Researcher: The binder covers a surface made mostly of strands on a VOC family protein from Staphylococcus, where aromatic and aliphatic side chains lie among charged ones.

The target sequence, which may be one domain of the protein, is: MDIIANSIFVENQEEALQFYTNVLGFKKKRDEPVGEGFRWLTLVSPTHQDGTELILEPNGNPISKDYQERLYEAGIPITMFGVKDVQQTYETLLESNVNFKVTPTTMGSVRMAIFDDTCGNLIQIIEN

The starting design, a 64-residue minibinder, is: QSEEERDRAAAIELLMAAVFLARIGDDDLDKARDAMSRIRERHGSKNQRIVDNAVDLLRELLNQ

This is the structural model for those sequences.
Amino acid sequence: MDIIANSIFVENQEEALQFYTNVLGFKKKRDEPVGEGFRWLTLVSPTHQDGTELILEPNGNPISKDYQERLYEAGIPITMFGVKDVQQTYETLLESNVNFKVTPTTMGSVRMAIFDDTCGNLIQIIEN
Amino acid sequence: QSEEERDRAAAIELLMAAVFLARIGDDDLDKARDAMSRIRERHGSKNQRIVDNAVDLLRELLNQ
């Protein structure tokens, strides 16, 4: 069984695309207009371009919006990404004015942080 | 890449797109079909049945 795709809910797909590509360094893989200004829009990690796709999914469905909003209000990350160096990623993202809910924190042999993606989500980064 | 490989790759993407469209609540099946046809064409697939199957799945999911 393979994980071929997973969604993250976003308020605005174009703003999310700009943040996830220009700030976080993901690459766009799929972009198909589907009506009413919505897009079938997916990303990949540049280091795994044939790997799992991240779907930038509009939160227009009330189920999706409620899930996203309740996690954000509770301070709970909606997902997590692996990075080589959390401190270095933190410093790079600060230069792009990213807001951190939790600054780099040592958890035994690894570090983690949590940032606001400006799309309605908190994101955990973990050294992997 | 064989015709069978192109059809399979297109079908996989179309089934993902159908579930995505159902989640965002897009009930314009004609526009959905047009988008799915463009996806099929980008894969170099000529198999129209894979579009019909994806539209049928979307219709079923929207009727829940």
């Amino acid at each position: 069984m393979d994980i071929i795709a997973n969604s993250i809910f976003v308020e605005n797909q174009e703003e999310a695309l700009q943040f996830y590509t220009n700030v976080l360094g993901f690459k766009k893989k799929r972009d198909e207009p589907v009506g009413e200004g919505f897009r079938w829009l997916t990303l990949v990690s540049p280091t795994h371009q044939d790997g799992t796709e991240l779907i930038l999914e509009p939160n227009g469905n009330p189920i999706s919006k409620d899930y996203q909003e309740r996690l954000y209000e509770a301070g709970i990350p909606i997902t997590m990404f692996g990075v080589k160096d959390v401190q270095q990623t933190y410093e790079t993202l600060l230069e792009s004015n990213v807001n951190f809910k939790v600054t780099p924190t040592t958890m035994g042999s690894v570090r983690m942080a949590i940032f606001d993606d400006t799309c309605g989500n908190l994101i955990q980064i973990i050294e992997n | 890449q064989s015709e069978e490989e192109r059809d399979r790759a297109a079908a996989i993407e179309l089934l993902m797109a159908a579930v995505f469209l159902a989640r965002i609540g897009d009930d314009d099946l004609d526009k959905a079909r047009d988008a799915m046809s463009r996806i099929r064409e980008r894969h170099g697939s000529k198999n129209q049945r894979i579009v019909d199957n994806a539209v049928d799945l979307l219709r079923e999911l929207l009727n829940q």

How do the two meet?

Modeller: The binder's first helix lies across target W40 and reaches target E57 and P58, while its second helix covers target E32 to V34. Every structure and binding outcome here is computed from a modelled interface, not measured.

Researcher: What does D26->F do in the loop between the binder's first and second helices?

Modeller: Computed binding goes up relative to the start. Binder D26 only grazes target V34, whereas the phenylalanine rests against V34, G35 and E36. A nonpolar ring probably covers this stretch better than a short carboxylate, which is costly to take out of water. Binder I24 also gains contact with target E57, although binder D28 comes near the similarly charged target E36. F26 is carried forward.

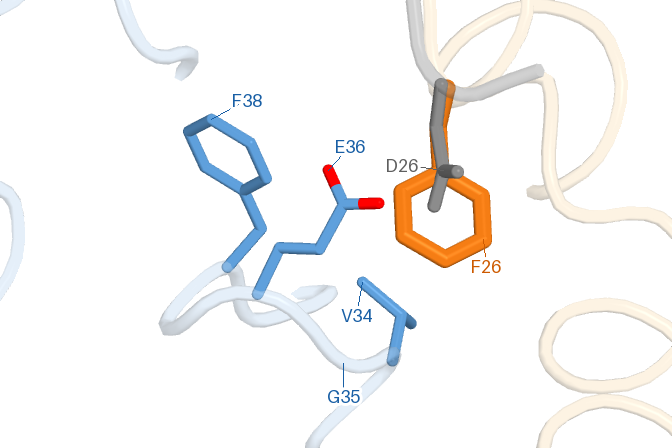
Binder D26->F is shown beside target V34, G35, E36 and F38, with the old side chain gray, the new one orange and target residues blue. The close-ups each come from a single predicted structure, whose polar contacts are dashed; a bond that most other predictions lack is treated as absent in the text.

Researcher: And F26->I at that same position?

Modeller: It performs about the same in silico as the best design so far. Isoleucine still touches target E36 but gives up V34 and G35, and binder D27 replaces D28 as the acid near E36. The ring's wider contact therefore seems dispensable, and having a nonpolar residue in place of aspartate may be what matters. F26 stays.

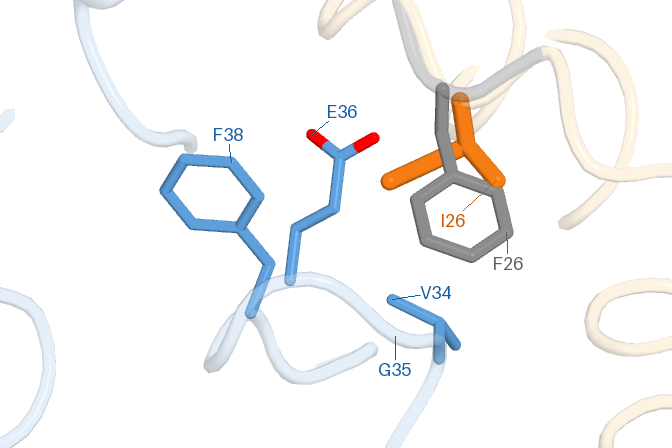
Binder F26->I is shown with target V34, G35, E36 and F38.

Researcher: How does E13->Q in the first helix fare?

Modeller: That design is far less likely to bind, by the model. Binder E13 lies against target R30 and W40, forming a salt bridge with the arginine and a hydrogen bond with the tryptophan. The variant cannot be placed reliably on the target, so its contacts are unknown. Glutamine has nearly the same shape without the charge, which suggests that the charge is important. E13 is kept.

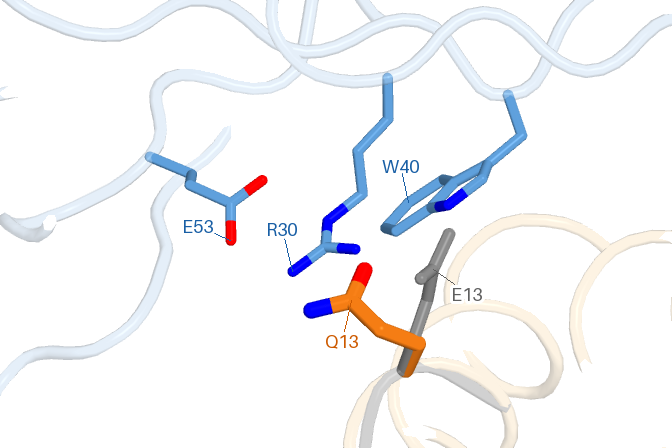
Binder E13->Q is laid onto the earlier design's pose, near target R30, W40 and E53.

Researcher: What about I39->H in the second helix?

Modeller: It is predicted to bind much more weakly than the best design so far. Binder I39 sits against target E32, and the histidine variant gives no dependable arrangement to compare with that. A flat, polar ring may be a poor substitute for a branched hydrocarbon here. I39 remains.

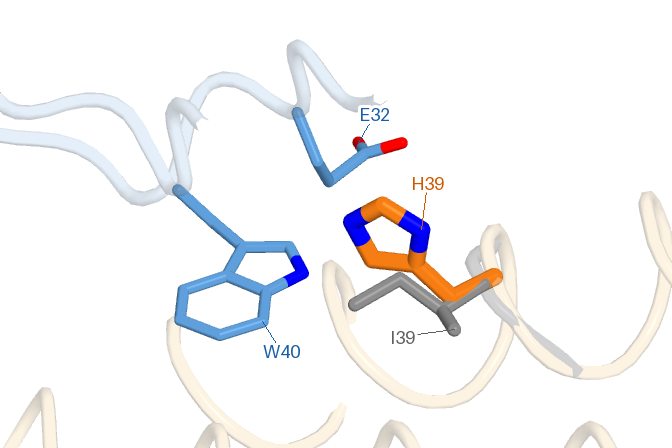
Binder I39->H is overlaid on the earlier design's pose beside target E32 and W40.

Researcher: What happens with I24->L, near the end of the first helix?

Modeller: The design underperforms in silico. Binder I24 touches target F38, E57 and P58, while leucine keeps F38 and P58 but loses E57. The two side chains are equal in size and both nonpolar, so the position of the branch probably decides the fit. The edit is dropped.

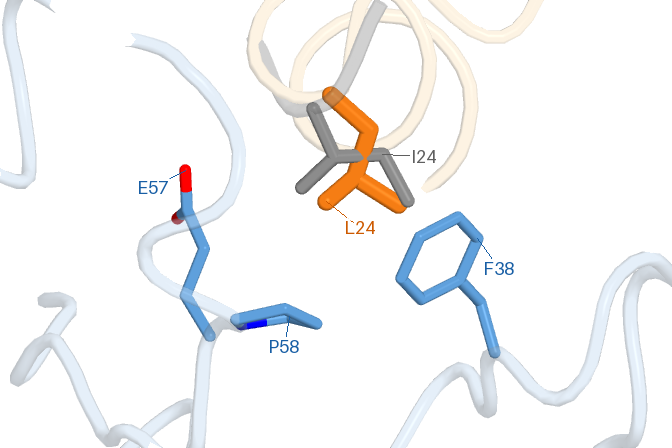
Binder I24->L is shown among target F38, E57 and P58.

Researcher: And I24->T?

Modeller: Computed binding falls sharply against the best design so far. No trustworthy placement emerges, so I cannot say which of isoleucine's contacts survive. Threonine branches at the same carbon but is smaller and carries a hydroxyl. Taken with leucine, it suggests that the patch around target F38 and P58 favors both isoleucine's shape and its nonpolar bulk. Binder I24 stays.

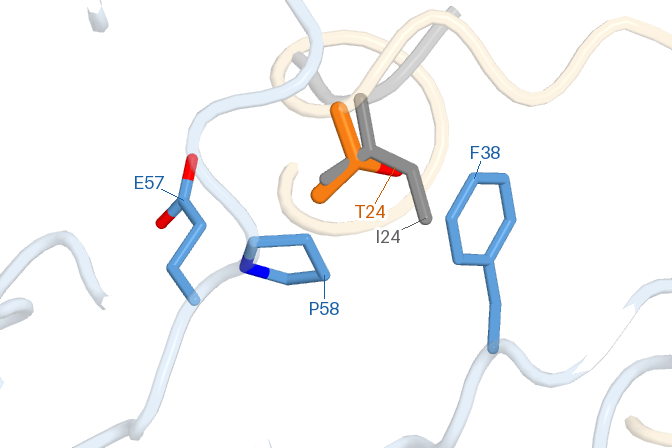
Binder I24->T is drawn with target F38, E57 and P58.

Researcher: What comes of A17->V, partway along the first helix?

Modeller: This design is predicted to bind more tightly. Alanine and valine both contact target W40, so there is no new partner. Valine's extra methyl groups plausibly fill the space against the broad indole ring more completely. V17 joins F26 in the best design so far.

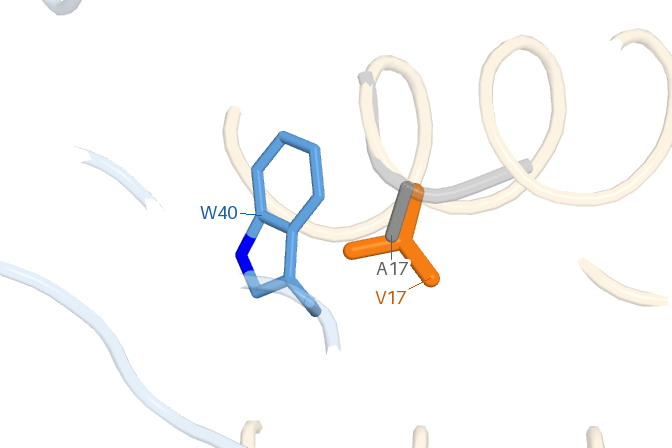
Binder A17->V is shown against target W40.

Researcher: One helical turn along, how does F20->Y compare?

Modeller: Computed binding is essentially unchanged. Either ring lies against target R39, W40, I55, E57 and P58, and the tyrosine adds hydrogen bonds to target Q13 and the backbone of target R39. A hydroxyl must give up bonds to water to make such contacts, which may cancel their benefit. The binder keeps F20.

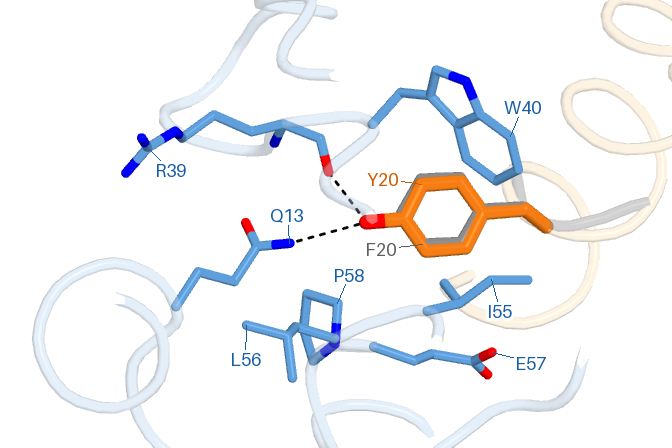
Binder F20->Y is shown with target Q13, R39, W40, I55, L56, E57 and P58.

Researcher: Back on the second helix, what does I39->R do?

Modeller: It is far inferior by the score. Arginine keeps isoleucine's contact with target E32 and forms a salt bridge to it, but binder R42 loses its own bridge to that residue. The new positive charge also sits close to target R30. The edit appears to trade one ion pair for another while adding repulsion and removing a compact nonpolar side chain. I39 is retained.

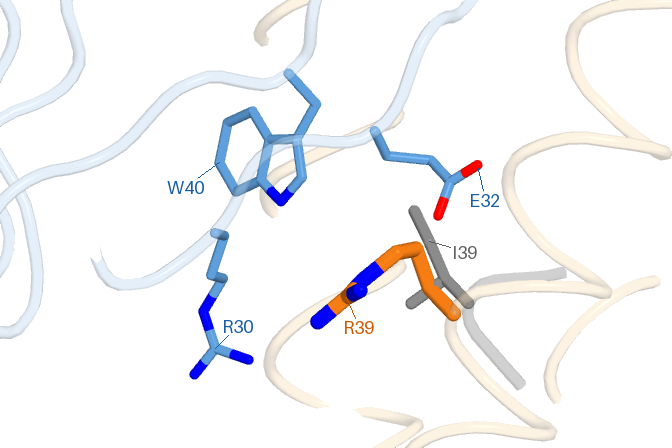
Binder I39->R is drawn near target R30, E32 and W40.

Researcher: What about L15->G in the first helix?

Modeller: It outperforms the best design so far in silico. Neither leucine nor glycine makes lasting contact with the target from this position, so the contacts do not explain the gain. Glycine usually destabilizes a helix, which makes this a poor basis for a general rule. G15 is carried forward with V17 and F26.

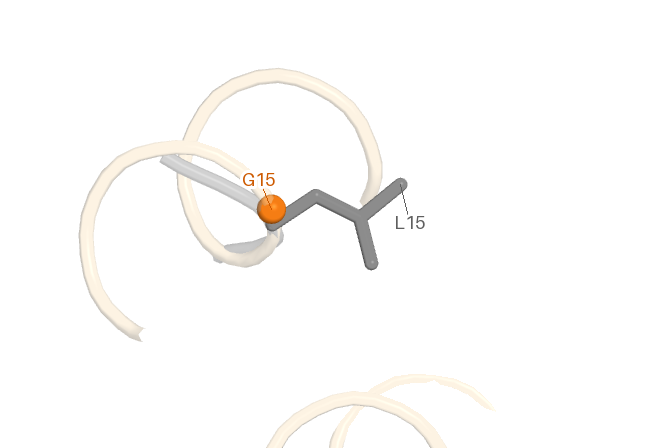
Binder L15->G is shown with no target residue close enough to be drawn.

Researcher: On that design, what is the effect of E13->Y?

Modeller: Predicted binding becomes much weaker. Tyrosine still touches target R30 and W40 and hydrogen-bonds to W40, and it adds contact and a hydrogen bond with target E53. However, the salt bridge to R30 is gone, and target W40 loses binder M16 while gaining binder I39. As with glutamine, a neutral residue seems unable to replace the carboxylate, and the bulky ring may also disturb its neighbors. E13 stays.

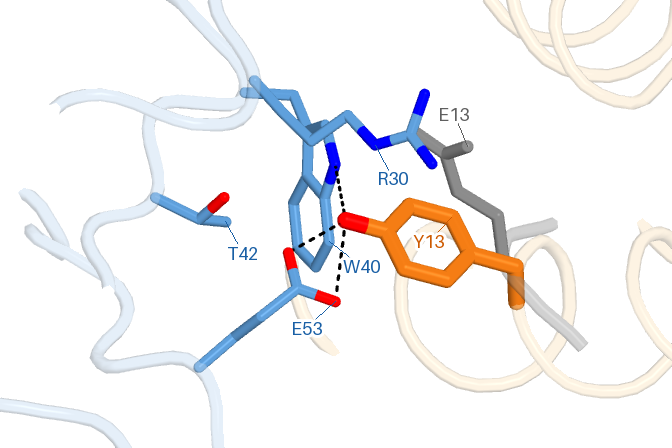
Binder E13->Y is shown with target R30, W40, T42 and E53.

Researcher: How does I39->Y turn out?

Modeller: By the model, it is much less likely to bind than the best design so far. Where isoleucine meets only target E32, tyrosine also reaches V34 and W40 and hydrogen-bonds to the backbone of E32 and P33. Binder R42 settles against target E32, but binder R38 loses its salt bridge there. The ring may upset the way these arginines engage the acid, at a cost that the added contacts do not repay. The edit is not kept.

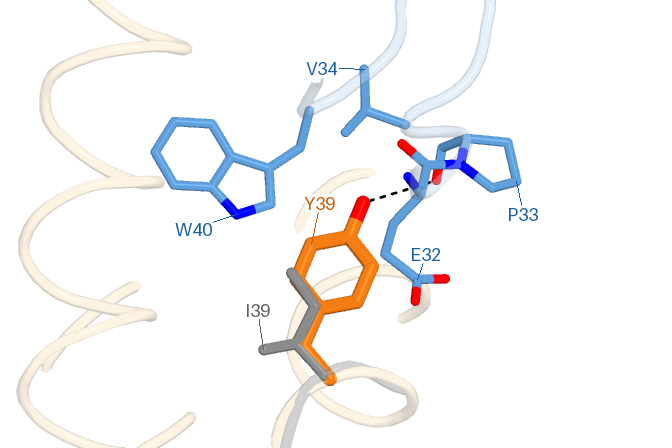
Binder I39->Y is drawn beside target E32, P33, V34 and W40.

Researcher: And L21->F in the first helix?

Modeller: Computed binding goes down. Both side chains rest on target V34, so the contacts offer no clear cause. The larger, stiffer ring may fit less comfortably beside a valine that binder F26 and A35 also touch. L21 remains.

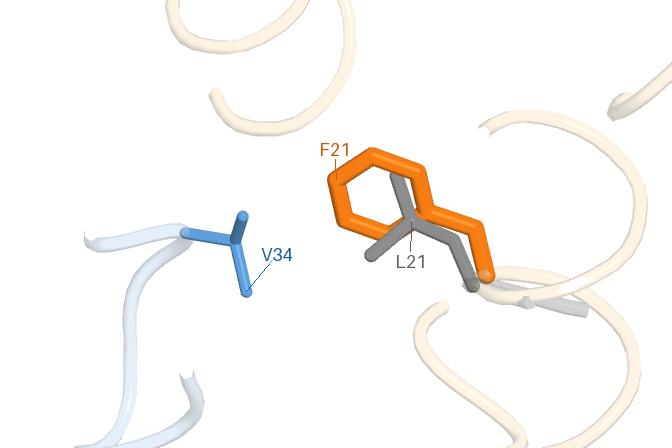
Binder L21->F is shown next to target V34.

Researcher: What does I39->H do now that the binder carries G15 and V17?

Modeller: It underperforms in silico by a wide margin, as it does without them. This time the complex can be interpreted: histidine keeps the contact with target E32 and adds W40. As with tyrosine, binder R42 leans on target E32 while binder R38 loses its salt bridge, again suggesting that a ring here disturbs the neighboring charge pairs. I39 stays.

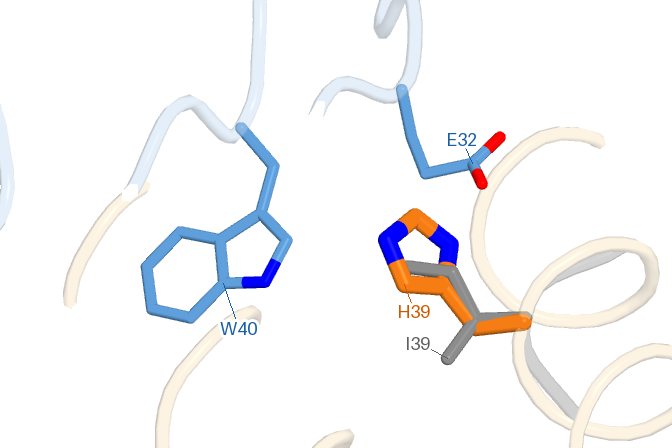
Binder I39->H is shown with target E32 and W40.

Researcher: What is the result of E13->K?

Modeller: The design is far inferior by the score to the best design so far. Lysine forms a salt bridge with target E53 but loses all of glutamate's interactions with target R30 and W40. A positive side chain is presumably repelled by R30, and pairing with another residue does not appear to compensate. The binder keeps E13.

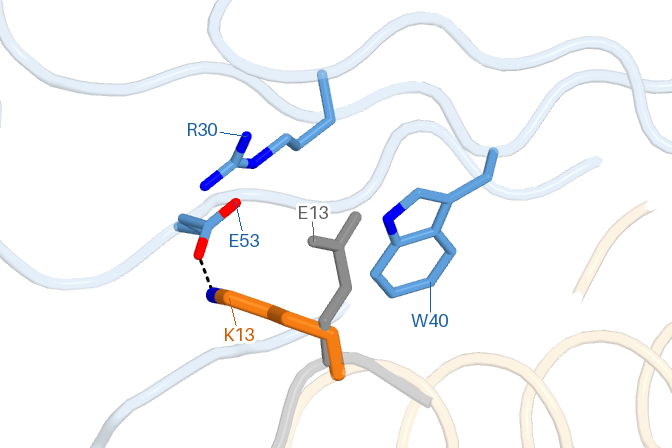
Binder E13->K is drawn with target R30, W40 and E53.

Researcher: And I39->Q?

Modeller: It is predicted to bind far more weakly, so I39 is retained. Glutamine touches target E32 just as isoleucine does, and the contacts alone leave the loss unexplained. Histidine, arginine, tyrosine and glutamine all bring polar groups and lack isoleucine's compact branching, so I infer that this site prefers a snug hydrocarbon.

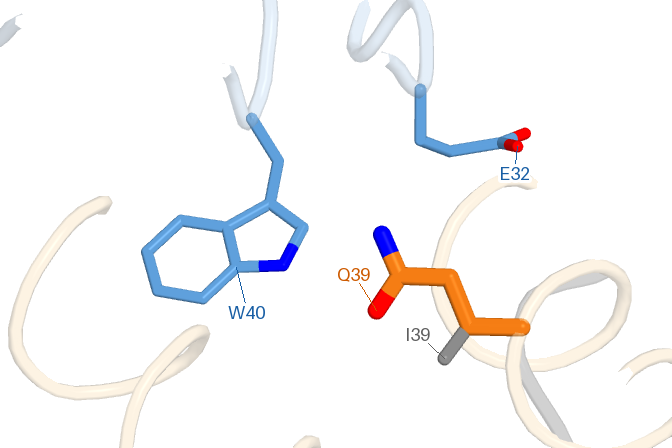
Binder I39->Q is shown beside target E32 and W40.

Researcher: Which design ranks highest overall?

Modeller: The one carrying L15->G/A17->V/D26->F. It is predicted to bind far more tightly than the start, and its interface is modelled with confidence.

Its sequence is: QSEEERDRAAAIELGMVAVFLARIGFDDLDKARDAMSRIRERHGSKNQRIVDNAVDLLRELLNQ

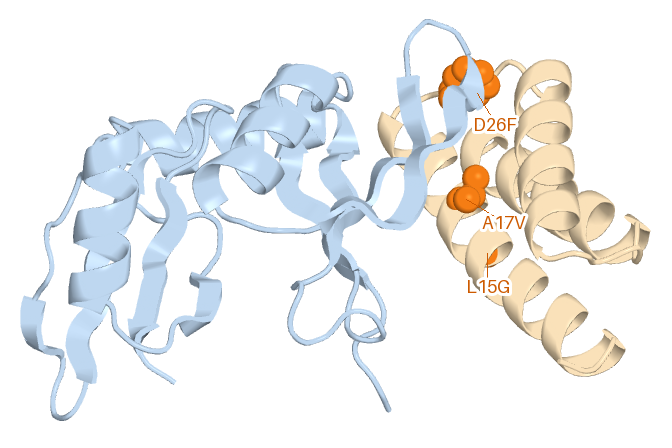
The whole final complex is shown with the target pale blue, the binder pale orange and the side chains that differ from the start as orange spheres.

Researcher: What does this target want from a binder?

Modeller: The predictions favor a nonpolar face bordered by well-placed charges. Binder M16, V17 and F20 gather around target W40, with valine preferred to alanine at 17 and either phenylalanine or tyrosine serving at 20. Binder L21 suits target V34, I24 suits target F38, E57 and P58, and phenylalanine or isoleucine at 26 lies against target E36. Glycine at binder position 15 is favored for reasons the interface does not reveal.

Among the charges, the predictions strongly favor glutamate at binder position 13, facing target R30 and W40. Binder R23 pairs with target E57, and binder R38 and R42 with target E32, though no edit tests those arginines directly. Beside that last pair, binder position 39 does best with isoleucine.

The edits to avoid, by these predictions, are those that remove or reverse the charge at binder position 13, put polar or bulky residues at 39, change the branching or polarity at 24, or place phenylalanine at 21. Added hydrogen bonds and salt bridges do not by themselves raise computed binding here, especially when they come at the expense of an existing charge pair.